Researcher: A phenylalanine, next to a methionine in a loop, marks this site on the archaeal large ribosomal subunit protein uL6.

The target is: MSNKAVYEKRIEIPEDCKVVLEGSKLTVSGPLGTLERSFPEPQTRIEIENNEVVATTFISRKKTRALVGTIIAHLRNMFVGVTHGYTYEMKIVYSHFPITVEQRGQEVLIKNFIGERGVRTARLIGDVKLEITEDDVIISGIDIEHVSQSAANIQLACKIRDKDRRVFMDGIYVIRKRKGESVKSIV

The starting minibinder, with three helices, is: QDDFPEEVFSEEEREQIRAFFQRLYDEGLVDPESEELLFASFSDVLNDDELEAFFQLYDEFLEEQ

Predicted structure:
């Protein structure tokens, strides 16, 4: 029987962030807002100690060590999100039929895609901000999962099923991802 | 001899692909990070043979610059 943790990872809480732990739920707050995430896996434990978040496991297997690493990666993303935010840059691509993109609340309307009379739609996930220009769709927010899923929804709304069409490259594609670099190298 | 496996895209398709690459190049979107995103985007659109040919054209395009 094990009397102590056999594997752990830790991450320092940034000066401008606060972390609250309630059971398996972590709440991370920073200048841009607040994020919550639950880590209910029973083989891992999370504690706040000496201005650090510590993730541990009492069973050292490849899978449980990966879970510990995943918890730390999510925390790092949450810290970046609430301090700097995330931005995905998408490019509008077409050959013959200019694509028009509009936002209607939590829906993105994609008009004249490959000359279609109908409107293709994509749902925005969570609290994200859209900036639409003639050639670009820019998605930003503090929750990387919301930003990335919203961009994926837009890109998938332009899926072409018939390969015989001449406009097979038309669509809206993620070309660049930006995230904060507040933890950039120390030398 | 009636099989030409290396010719995956028509001339018209290759022209469209090169025009797209030219736009990316002109806008400075050909760095390794942008290339990785391009691969991810088109892996859902192109089959394996098409994806290989697509990035063969990408490499050829960049060599010509």
């Amino acid at each position: 029987m094990s009397n102590k943790a056999v594997y752990e990872k830790r991450i320092e809480i940034p000066e401008d962030c606060k972390v609250v732990l309630e059971g398996s739920k972590l709440t991370v707050s920073g200048p841009l807002g607040t994020l919550e995430r639950s880590f209910p896996e029973p083989q891992t434990r999370i504690e706040i100690e000496n201005n650090e978040v510590v993730a541990t496991t009492f069973i050292s297997r490849k899978k449980t060590r990966a879970l510990v690493g995943t918890i730390i990666a999510h925390l790092r993303n949450m810290f970046v999100g609430v301090t700097h935010g995330y931005t995905y840059e998408m490019k509008i691509v077409y050959s013959h039929f200019p694509i028009t993109v509009e936002q209607r609340g939590q829906e993105v309307l994609i008009k004249n895609f490959i000359g279609e009379r109908g409107v293709r739609t994509a749902r925005l996930i969570g609290d994200v901000k859209l900036e639409i220009t003639e050639d670009d769709v820019i998605i930003s927010g503090i929750d990387i999962e919301h930003v990335s899923q919203s961009a994926a929804n837009i890109q998938l709304a332009c899926k072409i099923r018939d390969k015989d069409r001449r406009v097979f490259m038309d669509g809206i594609y993620v070309i660049r991802k930006r995230k904060g670099e507040s933890v950039k190298s120390i030398v | 001899q009636d099989d030409f496996p290396e010719e995956v895209f028509s001339e018209e398709e290759r022209e469209q692909i090169r025009a797209f690459f030219q736009r990316l190049y002109d806008e400075g979107l050909v760095d390794p990070e942008s290339e990785e995103l391009l691969f991810a985007s088109f892996s859902d659109v192109l089959n394996d043979d098409e994806l290989e040919a697509f990035f063969q054209l990408y490499d050829e395009f960049l060599e010509e610059q």

Modeller: Those loop residues are the target's Phe168 and Met169, and the site extends onto strands carrying Val93, Tyr173 and Ile175. All structures and binding effects here are computed, not measured, and may be mistaken. Each variant is compared with the parent sequence, the best design so far.

Researcher: What happens if the binder's glutamate 13 changes to arginine and glutamine 16 to phenylalanine?

Modeller: Predicted binding is improved, and both changes are kept. In the first helix, Arg13 still rests against target Phe168 and adds a hydrogen bond to the Arg165 backbone. Where the glutamine only grazes the target, Phe16 lies against its Val93, Tyr94, Ser95, Phe168 and Met169. An aromatic ring plausibly suits that largely nonpolar patch, though either change could be responsible.

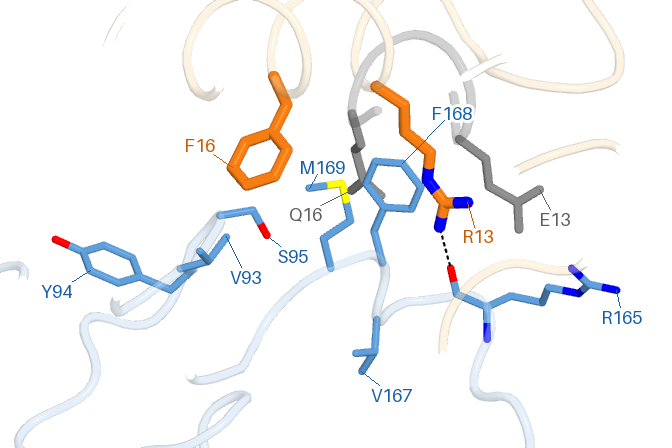
Glutamate 13 to arginine and glutamine 16 to phenylalanine near target Val93, Arg165 and Phe168, with old side chains gray, new ones orange and target residues blue. Each close-up shows one of several predicted models, with close polar atoms joined by dashes; the text goes by what most predictions agree on, which may be fewer bonds.

Researcher: And glutamate 27 to arginine with phenylalanine 42 to tyrosine?

Modeller: Computed binding goes down sharply, so the parent sequence stays. The variant cannot be placed reliably. It may suffer from reversing the charge that pairs with target Lys91, or from adding a hydroxyl where binder Phe42 meets target Met169 and Tyr173.

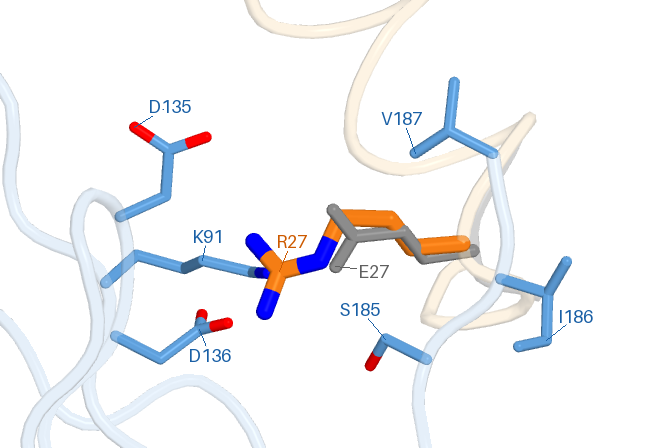
Glutamate 27 to arginine, overlaid on the parent pose, near target Lys91, Asp135 and Asp136.

Researcher: What about arginine 23 to glutamine, phenylalanine 42 to alanine and leucine 46 to methionine?

Modeller: That variant is far inferior by the score, and its placement is uncertain. Alanine removes the second helix's ring from target Met169 and Tyr173, a likely cost. Binder Arg23's hydrogen bond to the target's Ile92 backbone is also at stake, while Leu46 has little contact to lose.

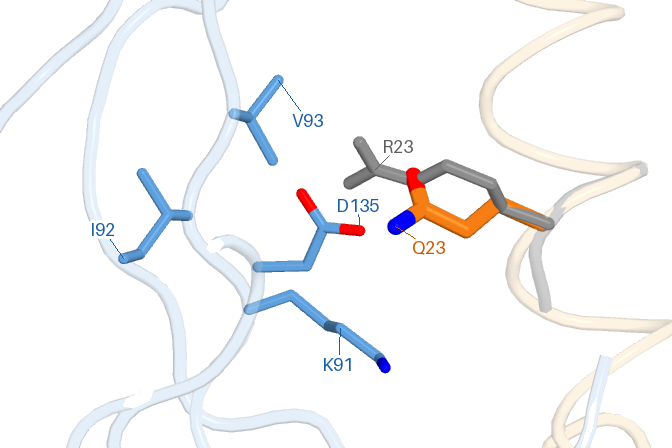
Arginine 23 to glutamine, overlaid on the parent pose, near target Lys91 and Ile92.

Researcher: Leucine 37 to threonine?

Modeller: This is predicted to boost binding and carries forward. In the second helix, leucine touches target Ile175, Arg176 and Lys177; threonine trades Arg176 for Val174. The shorter side chain may fit this strand more comfortably.

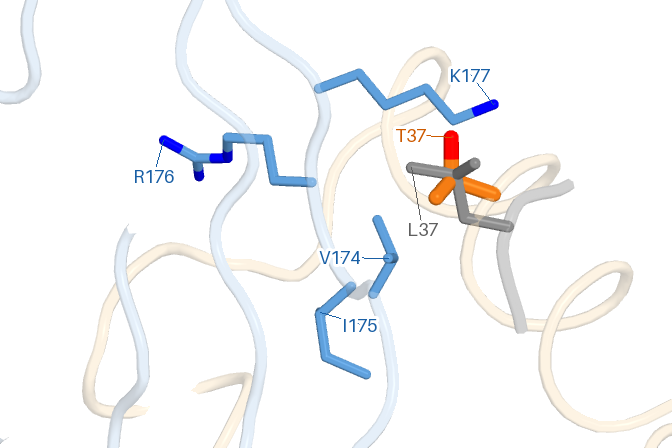
Leucine 37 to threonine beside target Val174, Ile175 and Lys177.

Researcher: How do leucine 24 to alanine and phenylalanine 42 to tryptophan fare?

Modeller: Predicted binding is greatly reduced, with no dependable arrangement of the complex. Alanine may leave a gap where binder Leu24 covers target Ile175, and tryptophan may be too bulky against target Met169 and Tyr173.

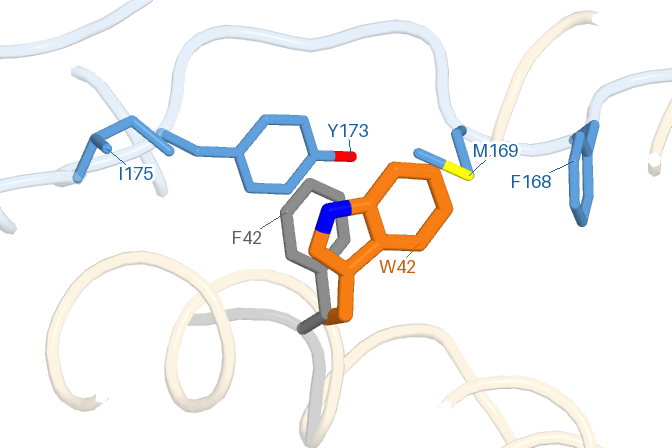
Phenylalanine 42 to tryptophan, overlaid on the parent pose, near target Met169 and Tyr173.

Researcher: Arginine 23 to lysine, together with valine 45 to serine?

Modeller: Computed binding goes up, and both join the parent sequence. Position 23 exchanges its contacts with target Lys91 and Ile92 for a salt bridge to Asp135, while Ser45 mostly gives up valine's contact with target Tyr173. The charge pair is a plausible cause, but is not isolated.

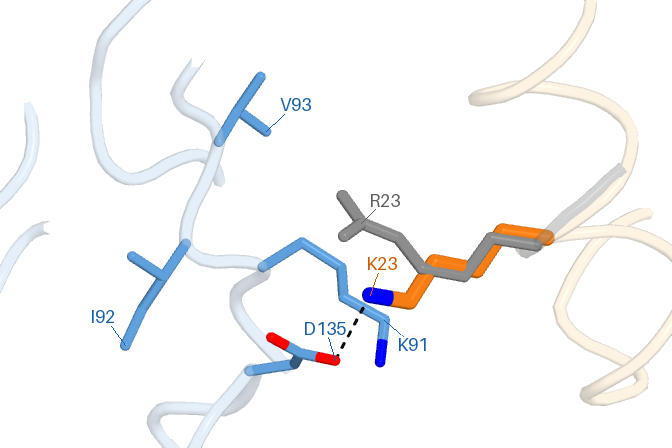
Arginine 23 to lysine near target Lys91, Ile92 and Asp135.

Researcher: What does leucine 29 to phenylalanine do?

Modeller: It is predicted to diminish binding greatly. This loop residue keeps target Ile175 and Arg176 and additionally reaches Glu89. Meanwhile, binder Ser41 bonds to target Gln155 through its backbone instead of its side chain. Perhaps the ring fits awkwardly, but the contacts offer no clear explanation.

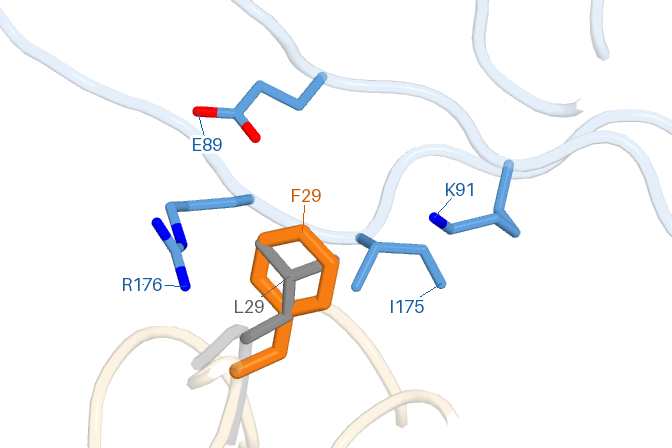
Leucine 29 to phenylalanine near target Glu89, Ile175 and Arg176.

Researcher: And aspartate 31 to serine with serine 34 to aspartate?

Modeller: The pair is far inferior by the score. The salt bridge to target Arg176 moves from binder Asp31 in the loop to Asp34 in the second helix, and binder Ser41 again switches to a backbone bond. Where the charge sits may matter.

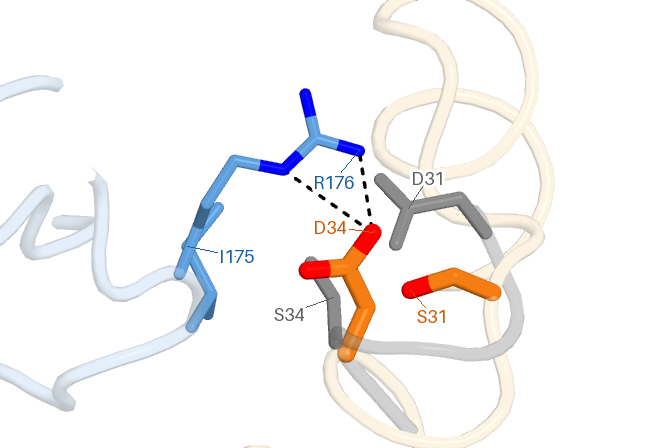
Aspartate 31 to serine and serine 34 to aspartate near target Ile175 and Arg176.

Researcher: Suppose serine 34 to aspartate comes with aspartate 44 to glutamine?

Modeller: Predicted binding is reduced. Asp34 replaces a faint contact with a salt bridge to target Arg176, and Gln44 merely brushes target Gln155 and Leu156. Binder Leu24 loses target Ile175, and Ser41 makes the same switch. Both Asp34 variants suggest that this bridge may disturb the fit elsewhere.

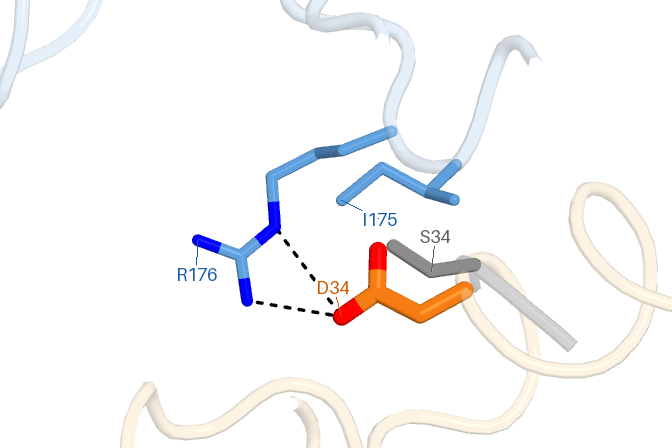
Serine 34 to aspartate beside target Ile175 and Arg176.

Researcher: Phenylalanine 20 to valine plus serine 41 to proline?

Modeller: Computed binding goes down steeply, leaving no trustworthy pose. Valine offers less surface to target Val93 and Met169. Proline can distort the second helix and lacks the hydroxyl of Ser41, which hydrogen-bonds to target Gln155 and the Val174 backbone. Either could be damaging.

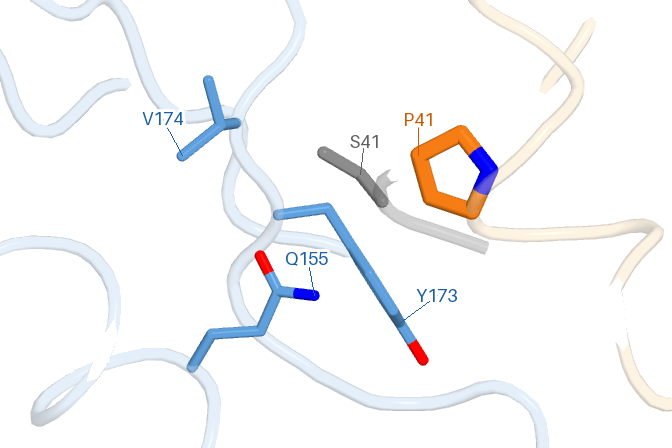
Serine 41 to proline near target Gln155, Tyr173 and Val174.

Researcher: What of phenylalanine 16 to serine and glycine 28 to glutamate?

Modeller: Together they are predicted to diminish binding severely, and the binder's position becomes unclear. Serine removes the ring spanning target Val93 and Phe168. Glutamate may strain the loop where Gly28's backbone bonds to target Arg176.

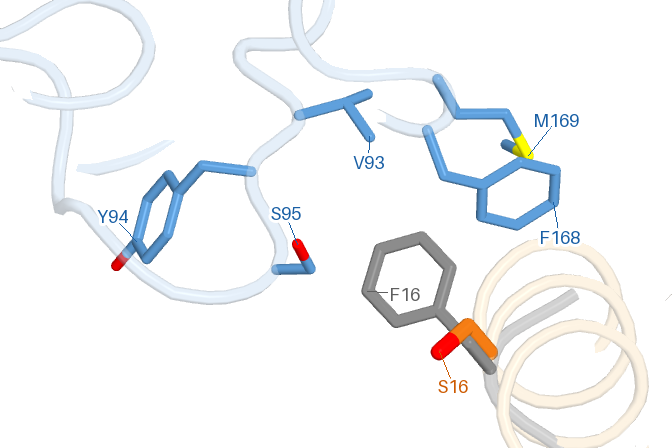
Phenylalanine 16 to serine, overlaid on the parent pose, near target Val93, Phe168 and Met169.

Researcher: Phenylalanine 20 to tyrosine, lysine 23 to isoleucine and phenylalanine 54 to lysine?

Modeller: Predicted binding is much reduced, without a reliable complex to inspect. Both phenylalanines, from the first and third helices, touch target Met169, so polar replacements probably suit it poorly. Isoleucine also cannot pair with target Asp135.

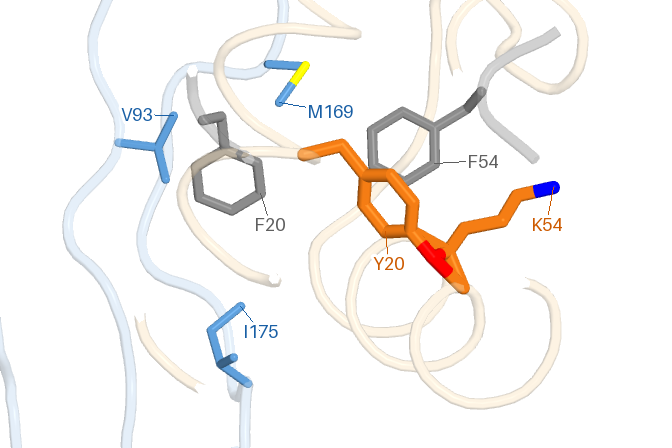
Phenylalanine 20 to tyrosine and phenylalanine 54 to lysine, overlaid on the parent pose, near target Val93 and Met169.

Researcher: How about phenylalanine 16 to tyrosine with leucine 29 to phenylalanine?

Modeller: By the score, it is far inferior. Phe29 alone is already harmful but still yields a pose, whereas this variant has no convincing one. That hints that the added hydroxyl fits poorly among target Val93, Phe168 and Met169.

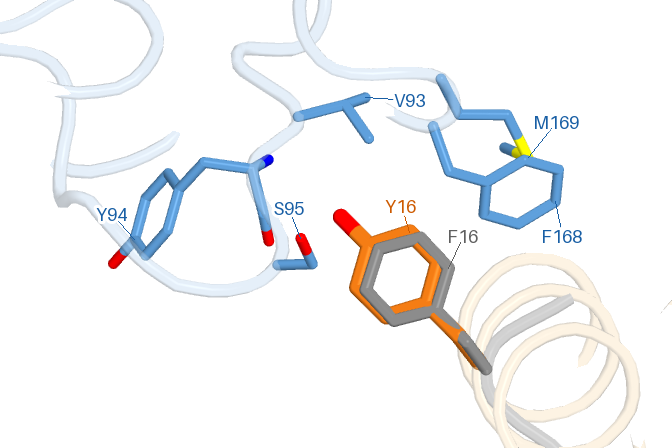
Phenylalanine 16 to tyrosine, overlaid on the parent pose, near target Val93, Phe168 and Met169.

Researcher: And arginine 13 to glutamine with phenylalanine 20 to leucine?

Modeller: Computed binding goes down a long way. Gln13 preserves the contacts with target Arg165 and Phe168, but Leu20 loses target Met169 and scarcely reaches Val93. Binder Ile17 also leaves target Phe168. Lost packing seems the likelier cause, though the changes are not separated.

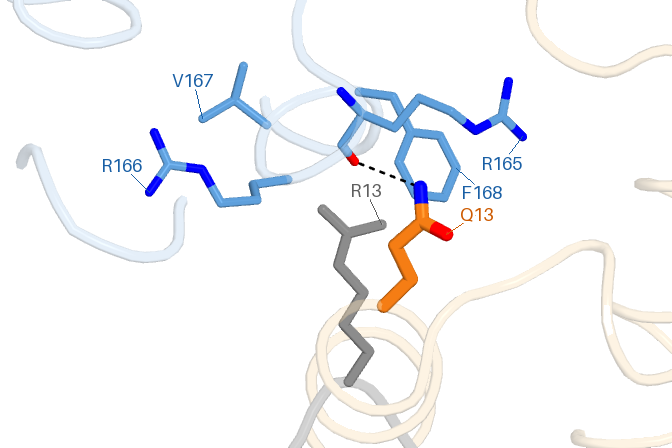
Arginine 13 to glutamine near target Arg165 and Phe168.

Researcher: Alanine 40 to glutamate, aspartate 49 to glutamate and aspartate 59 to arginine?

Modeller: This variant is superior by the score and becomes the parent sequence. Glu40 reaches from the second helix to form a salt bridge with target Lys177, where alanine has no lasting contact. That may explain the gain. Positions 49 and 59 in the third helix engage the target neither before nor after, but could act indirectly.

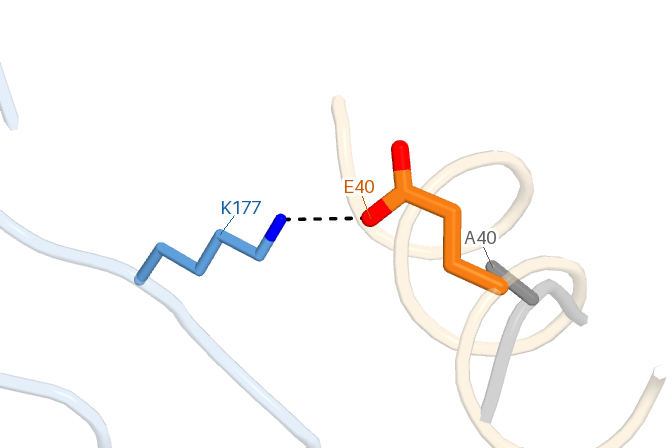
Alanine 40 to glutamate beside target Lys177.

Researcher: What about leucine 29 to phenylalanine with glutamine 56 to isoleucine?

Modeller: Predicted binding is reduced, so neither is kept. Phe29 adds target Glu89 and Arg176 to leucine's contact with Ile175, while binder position 56 stays off the interface. As before, the ring's wider reach brings no predicted benefit.

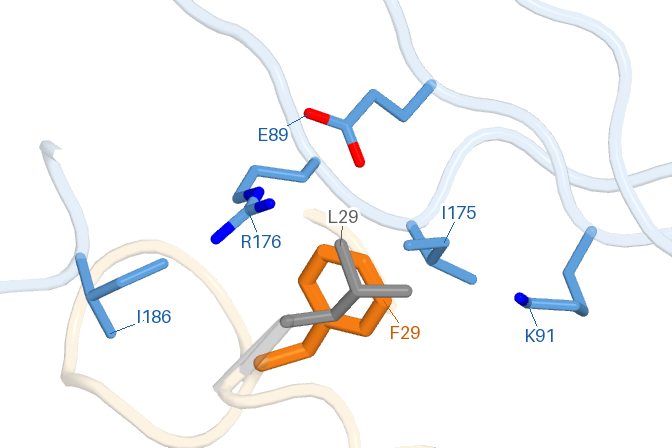
Leucine 29 to phenylalanine among target Glu89, Ile175 and Arg176.

Researcher: Which design is best overall?

Modeller: It is this sequence: QDDFPEEVFSEERREFIRAFFQKLYDEGLVDPESEETLFESFSDSLNDEELEAFFQLYREFLEEQ

It carries Arg13, Phe16, Lys23, Thr37, Glu40, Ser45, Glu49 and Arg59. Its predicted binding is greatly improved over the start, and its interface is modelled with confidence.

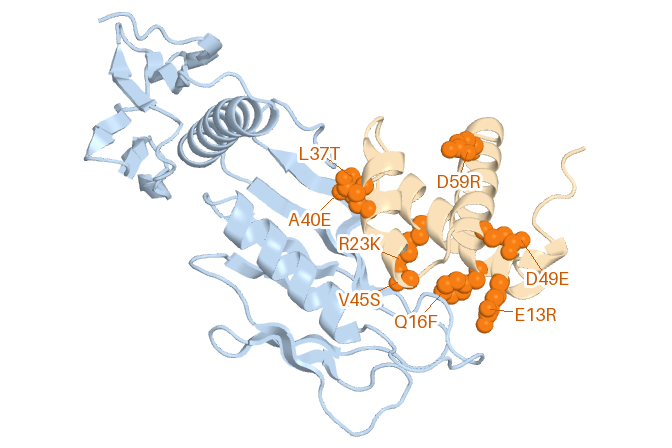
The final complex, with the target pale blue, the binder pale orange and side chains that differ from the start as orange spheres.

Researcher: So what does this target want from a binder?

Modeller: The predictions favor phenylalanines at binder positions 16, 20, 42 and 54, gathered around target Met169 and together covering Val93, Phe168 and Tyr173. Target Ile175 suits moderate side chains: leucines at 24, 29 and 38, and threonine at 37.

Around that core, they favor hydrogen bonds from binder Arg13, Gly28 and Ser41, and salt bridges from binder Lys23, Glu27 and Glu40 to target Asp135, Lys91 and Lys177, respectively.

They argue against phenylalanine at 29. On evidence from combined changes, they also discourage shrinking, enlarging or adding polarity to the core rings, placing aspartate at 34, and putting proline at 41.